The target is a DUF2868 domain-containing protein from Gammaproteobacteria.

Target sequence: MSGGDQAAGLRRWAETLAPDTAQAIIDDTATLTAVESTPTRVLMVVGLPGGDQASTTPVVEALQRWHAQGQRWVGDPLNWRVVPTQADSPHLAALVAQQRHWALWVGRDGEAFRRSYRLLKQLAEHGGPRRLLLVHPPLASRSGLLANLQQAAAGFLGFELWIVPANRREGQEA

Starting minibinder sequence: NEILDIMKRIVERQAEFAERNGLDAAASARSFLRELDEATDADVEDAKVLFNMHTNMFGHEVEELARQ

This is the structural model for those sequences.
Amino acid sequence: MSGGDQAAGLRRWAETLAPDTAQAIIDDTATLTAVESTPTRVLMVVGLPGGDQASTTPVVEALQRWHAQGQRWVGDPLNWRVVPTQADSPHLAALVAQQRHWALWVGRDGEAFRRSYRLLKQLAEHGGPRRLLLVHPPLASRSGLLANLQQAAAGFLGFELWIVPANRREGQEA
Amino acid sequence: NEILDIMKRIVERQAEFAERNGLDAAASARSFLRELDEATDADVEDAKVLFNMHTNMFGHEVEELARQ
Repeated sequence: MSGGDQAAGLRRWAETLAPDTAQAIIDDTATLTAVESTPTRVLMVVGLPGGDQASTTPVVEALQRWHAQGQRWVGDPLNWRVVPTQADSPHLAALVAQQRHWALWVGRDGEAFRRSYRLLKQLAEHGGPRRLLLVHPPLASRSGLLANLQQAAAGFLGFELWIVPANRREGQEA
Repeated sequence: NEILDIMKRIVERQAEFAERNGLDAAASARSFLRELDEATDADVEDAKVLFNMHTNMFGHEVEELARQ
């Protein structure tokens, strides 16, 4: 068993999605359209732009991308209830007590990684979550910077950040 | 603060380079320079982490330009 794989850490995070709270998971049939579909999983997201009216579309698109790339833990991306959360929310500690699955949105702009680090500092100072999945658009040549954020957050702030592995053809030298 | 001053000078040069070459990094470099201008001695350790992240991103864009 390899213990140093990023995928192993993500798998453990995904295993906390177990159905002990999921009476609604059984009936996930969006194809019926006339039947009410209940989201089975809540994802609290820090760092989305847009204040009170932050769009969750970028997060759903990221989940859809990962599902299409074979990340089975995602399941049906539309079964996630994505909840934008502000790092300075006065309710942060209560939300952490209620919700187990948190993500940090990392954007594509040149300020994204600095902004993300500052948000993590706010979370640490205000009783926020200490384990977060990084959710982001396709980053292309900038994807390696996620590990830099992960390492800095772990080393300086005590966070555990999870990175979804890229779907790529690696090991050609092996 | 000597460390902050050094970082500010480097970021300003990066911003000027990015502006001359039309890089998207120009706006982010100017934004970071403003953050460094507001930083105090108590912020120095955080500023170092942020500077490293900024510089890695900036270097990435410069390398992409050089390959054109």

All structures and binding effects here are model predictions, so experiments might show something different.

Q: The first variant carries Asp46→Val and Val49→Met. In the starting binder, Asp46 forms a salt bridge with the target's Lys121, and Val49 rests against the target's Tyr117 and Phe156. Is this variant worse at binding than its parent, the best design so far?

A: Yes, it is predicted to be worse. No reliable bound structure emerges. Losing the charge pair may contribute, but the two mutations cannot be judged separately. The starting design remains the parent.

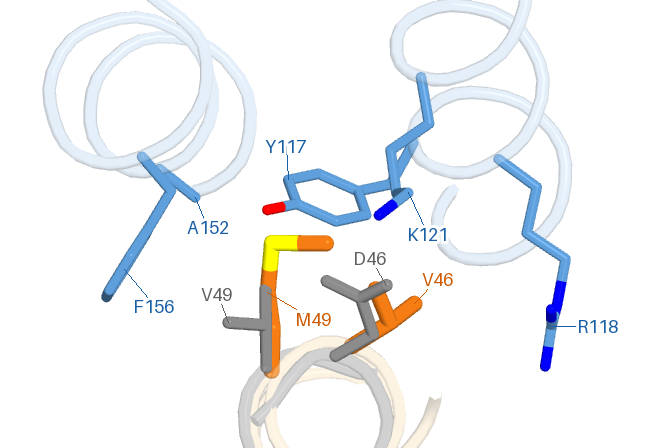
Asp46→Val and Val49→Met are overlaid on the parent's pose, with old side chains gray, new ones orange, and target residues, including Tyr117, Lys121 and Phe156, blue. The close-ups each come from a single predicted structure, whose polar contacts are dashed; a bond that most other predictions lack is treated as absent in the text.

Q: Binder Val49 touches target Tyr117 and Phe156, while binder His60 lies against target Ser141 and hydrogen-bonds to its backbone. Is the binder improved by Val49→Lys with His60→Glu?

A: It appears not; predicted binding worsens greatly, and the binder's placement becomes uncertain. A charged lysine probably suits the aromatic patch poorly, though the glutamate could also be responsible. Neither mutation is kept.

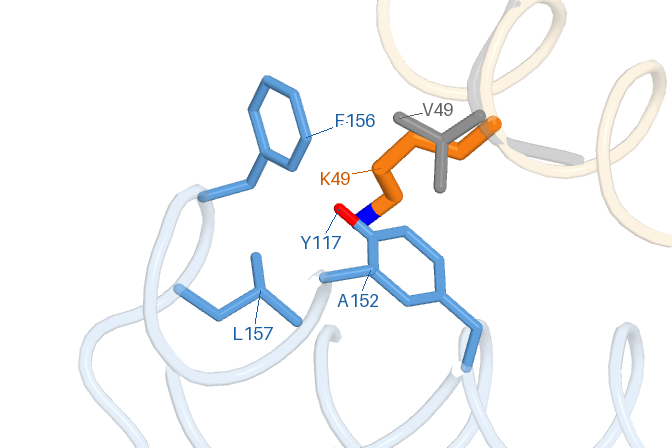
Val49→Lys is overlaid on the parent's pose near target Tyr117 and Phe156.

Q: Binder Val49 meets that same aromatic pair, and binder Met57 contacts target Gly110, Phe113, Arg142 and Leu145. What is the verdict on Val49→Ile with Met57→Tyr: tighter, looser or the same binding?

A: Tighter, by prediction. Ile49 keeps both aromatic partners, Tyr57 retains only Gly110 and Leu145, and binder Met53 loses touch with target Phe113. Isoleucine's extra carbon may fill the patch better, but neither mutation can take the credit alone. This variant becomes the parent.

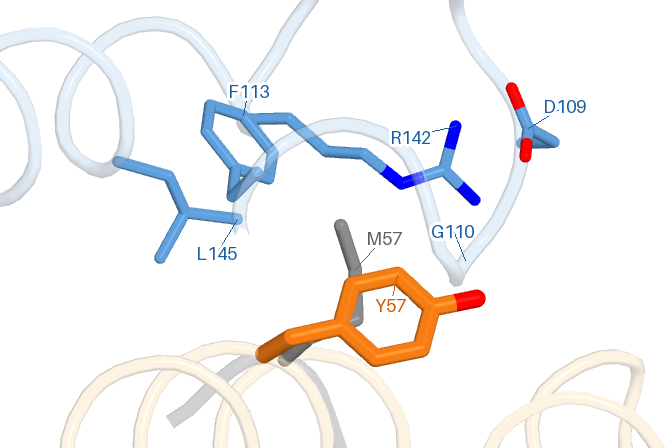
Met57→Tyr is shown with target Gly110, Phe113, Arg142 and Leu145.

Q: Met53, on the binder's third helix, sits against target Arg114, Tyr117 and Leu149. How does Met53→Leu alter the way the binder recognises the target?

A: Modelled recognition improves greatly. Leu53 contacts target Tyr117 and Asn148, and binder Asn56 now reaches Asn148 too. Binder Ser28 loses a hydrogen bond to target Arg114, and binder Tyr57 parts from target Leu145. The shorter, less flexible leucine may let the helix settle more snugly. The mutation is carried forward.

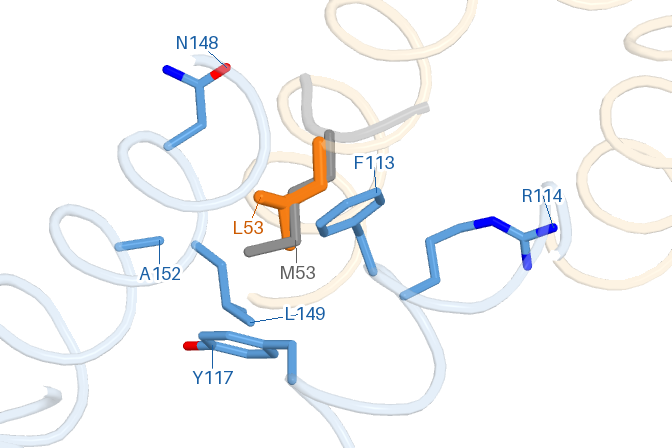
Met53→Leu is shown among target Phe113, Tyr117, Asn148 and Leu149.

Q: Binder Ser31 hydrogen-bonds to target Glu111, and binder Asp46 pairs with target Lys121. Does Ser31→Trp with Asp46→Leu compromise binding?

A: Yes, predicted binding is severely compromised, with no dependable complex to inspect. Leucine cannot form the salt bridge, and tryptophan may be too bulky for its polar surroundings; either could account for the loss. The parent stays.

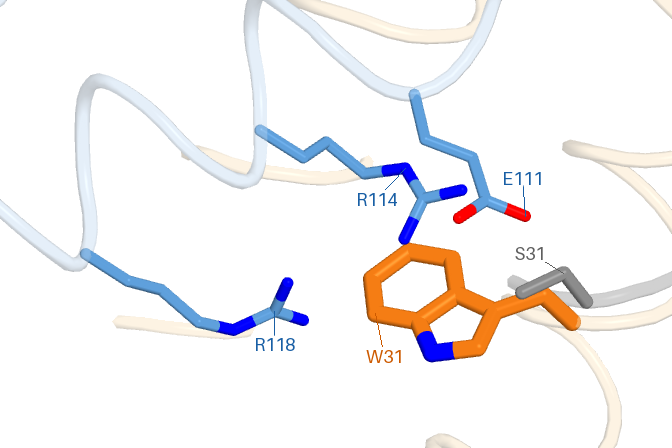
Ser31→Trp is overlaid on the parent's pose beside target Glu111, Arg114 and Arg118.

Q: Phe32, on the binder's second helix, leans on target Arg114. Is the Phe32→Leu variant worse at binding than the parent?

A: Yes, it is computed to be far worse. Leu32 still touches Arg114, and binder Ser28 regains a hydrogen bond to that arginine. However, packing is lost between binder Ser28, Asp46 and Leu50 and target Gly110, Lys121 and Tyr117, respectively. An aromatic ring suits arginine's flat, charged group and may also steady the wider interface. Phe32 is retained.

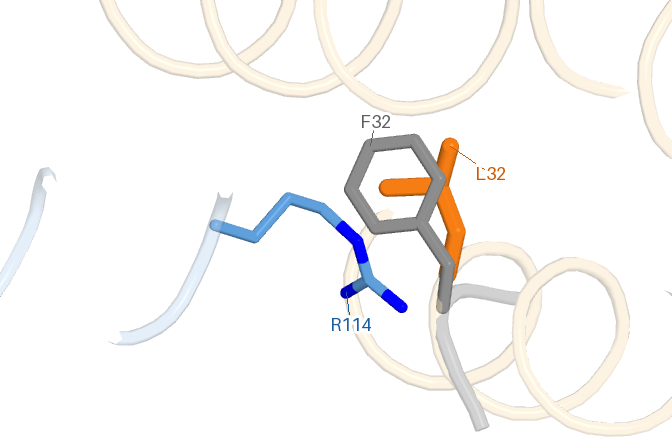
Phe32→Leu is shown next to target Arg114.

Q: Ser31, also on the binder's second helix, hydrogen-bonds to target Glu111. Is the binder improved by Ser31→Gln?

A: It appears so; predicted binding strengthens. Gln31 lies against Glu111 without the hydrogen bond, and binder Ser28 loses its backbone hydrogen bond to target Arg114. A longer polar side chain may cover this surface better, although the contacts do not clearly explain the gain. This variant is the new parent.

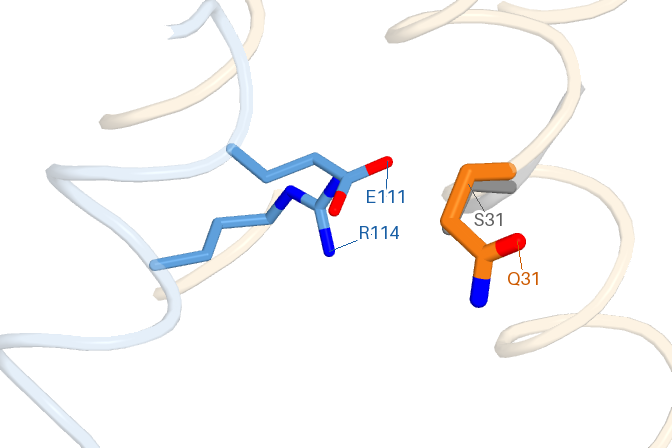
Ser31→Gln is shown with target Glu111 and Arg114.

Q: Asp46, on the binder's third helix, lies against target Lys121 and pairs with its charge. What is the verdict on Asp46→Ala: tighter, looser or the same binding?

A: Much looser, by prediction, and no convincing bound arrangement is found. This single mutation suggests that the salt bridge matters, which fits both earlier variants that removed the aspartate. Asp46 stays.

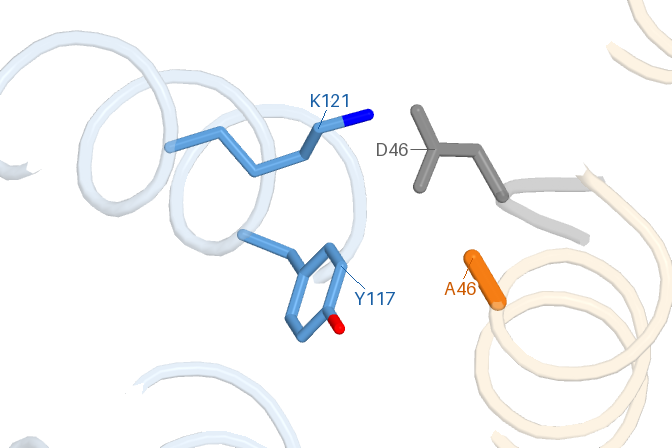
Asp46→Ala is shown near target Tyr117 and Lys121.

Q: In the current parent, Ile49 contacts target Tyr117 and Phe156, while Leu53 contacts target Phe113, Tyr117 and Asn148. How does Ile49→Val with Leu53→Tyr alter recognition of the target?

A: Modelled recognition worsens sharply, leaving the binder without a well-defined position. Valine is accommodated in the starting design, so crowding by the large, more polar tyrosine is the likelier cause, though it is not tested alone. Both mutations are dropped.

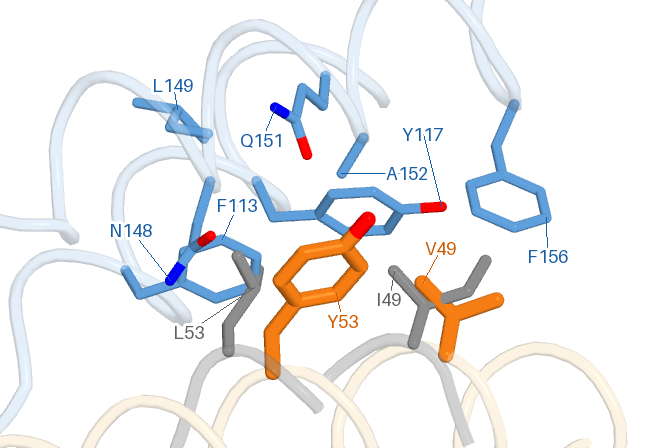
Ile49→Val and Leu53→Tyr are shown with target Phe113, Tyr117, Asn148 and Phe156.

Q: Binder His60 now hydrogen-bonds to both the backbone and side chain of target Ser141, and nestles against that residue and target Arg142 and Leu145. Does His60→Gln compromise binding?

A: Yes, binding is expected to weaken. Gln60 keeps the backbone hydrogen bond and still touches Arg142 and Leu145, but its other Ser141 contacts disappear, as does the hydrogen bond from binder Glu64 to Ser141. The rigid histidine ring may organise this polar cluster better than a flexible amide. His60 is retained.

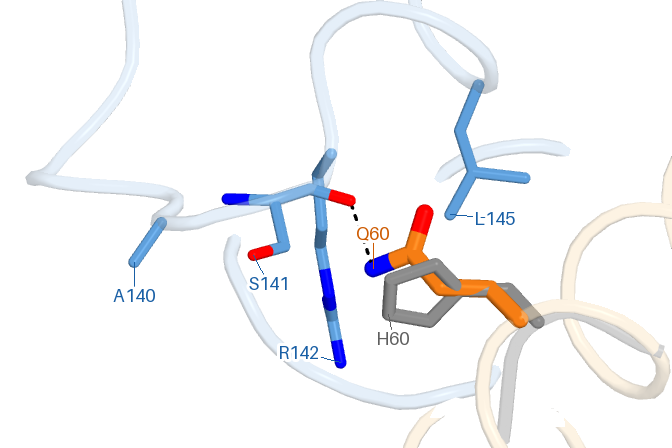
His60→Gln is shown beside target Ser141, Arg142 and Leu145.

Q: Leu50, on the binder's third helix, fits against target Arg114 and Tyr117. Is the Leu50→Arg variant worse at binding than the parent?

A: Yes, far worse in the prediction, which yields no trustworthy complex. The mutation probably trades useful nonpolar packing for repulsion from an already positive stretch of the target. The parent is unchanged.

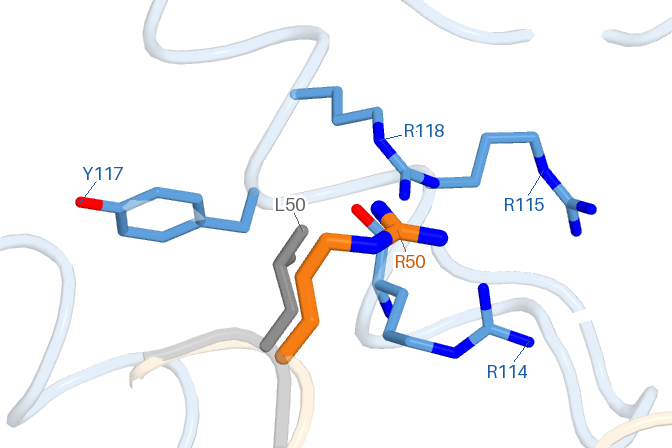
Leu50→Arg is overlaid on the parent's pose near target Arg114, Tyr117 and Arg118.

Q: Glu64, near the binder's C-terminus, hydrogen-bonds to target Ser141. Is the binder improved by Glu64→Ile?

A: It appears not; computed binding worsens. Ile64 only grazes Ser141, and its hydrocarbon side chain cannot accept a hydrogen bond, which plausibly explains the decline. Glu64 stays.

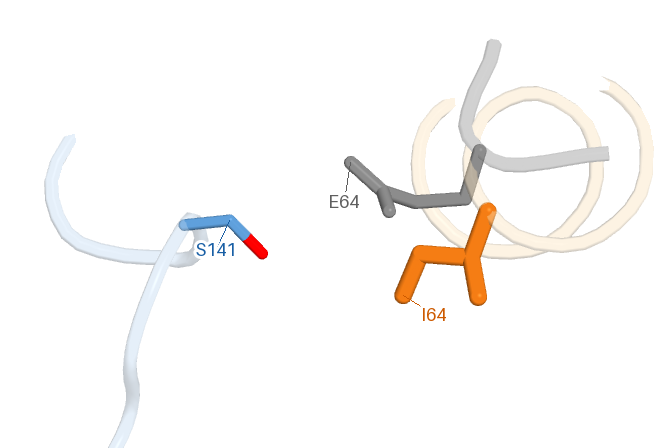
Glu64→Ile is shown with target Ser141.

Q: Binder Glu35 forms salt bridges with target Arg114 and Arg118, and binder Asn56 touches target Asn148. What is the verdict on Glu35→Ser with Asn56→His: tighter, looser or the same binding?

A: Much looser, according to the prediction, and the new contacts cannot be read reliably. A short, neutral serine cannot balance the arginines, which is a likely cause, but the larger histidine may also interfere. Neither mutation is adopted.

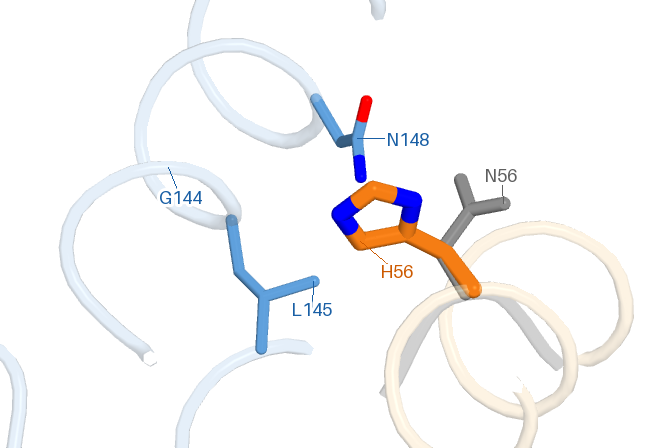
Asn56→His is overlaid on the parent's pose near target Gly144, Leu145 and Asn148.

Q: Binder Ile49 sits against the aromatic target residues Tyr117 and Phe156. Does Ile49→Lys compromise binding?

A: Yes, predicted binding suffers badly, and no clear docking arrangement emerges. Burying a charge in this nonpolar patch is probably costly, consistent with the earlier variant containing Val49→Lys. The parent keeps Ile49.

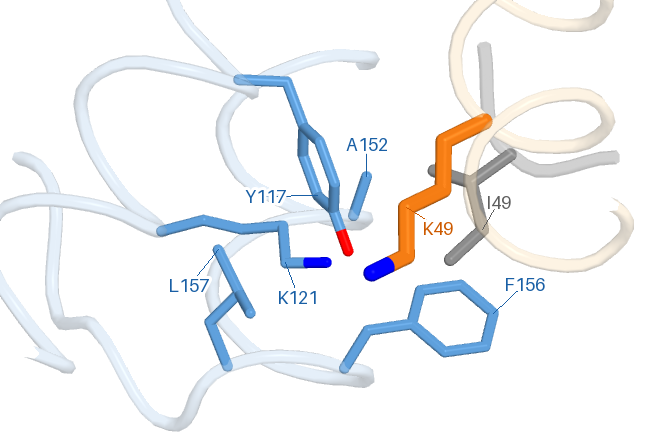
Ile49→Lys is overlaid on the parent's pose beside target Tyr117, Lys121 and Phe156.

Q: With binder Ile49 still contacting target Tyr117 and Phe156, how does Ile49→Leu alter recognition of the target?

A: Modelled recognition worsens greatly. Leu49 keeps both partners and adds target Ala152, while binder Leu53 loses target Phe113. These changes hardly explain so large a drop. Branching next to the backbone, which isoleucine and valine share, may give a better fit. The mutation is not kept.

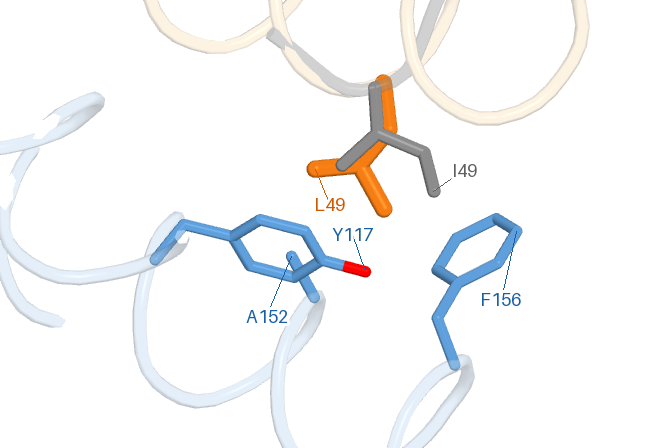
Ile49→Leu is shown with target Tyr117, Ala152 and Phe156.

The best design overall carries Ser31→Gln, Val49→Ile, Met53→Leu and Met57→Tyr, and is predicted to bind far better than the starting design.

Final sequence: NEILDIMKRIVERQAEFAERNGLDAAASARQFLRELDEATDADVEDAKILFNLHTNYFGHEVEELARQ

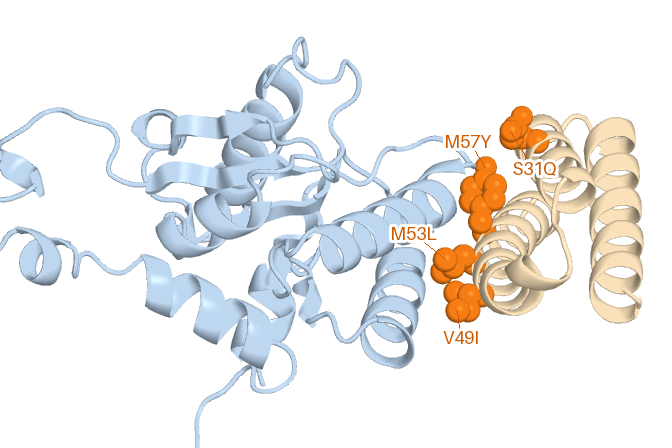
The whole final complex is shown with the target pale blue, the binder pale orange, and side chains that differ from the start as orange spheres.

Against this target, the predictions favor a closely fitted nonpolar centre on the binder's third helix. Ile49, Leu50 and Leu53 gather around target Tyr117, with target Phe156 and Phe113 on either side. Shape appears to matter as well as hydrophobicity, since leucine helps greatly at binder position 53 and hurts greatly at 49. Binder Tyr57 is compatible with this surface, though its own contribution is not isolated.

Around that centre, the predictions favor acidic binder residues facing the target's positive charges: Asp46 for Lys121 and, on less direct evidence, Glu35 for Arg114 and Arg118. They also favor an aromatic Phe32 against target Arg114, a polar Gln31 beside target Glu111, and the hydrogen-bonding pair His60 and Glu64 at target Ser141. They argue against removing the acid at binder position 46, placing positive charges at 49 or 50, putting a nonpolar residue at 64 and, more tentatively, introducing bulky rings at 31 or 53.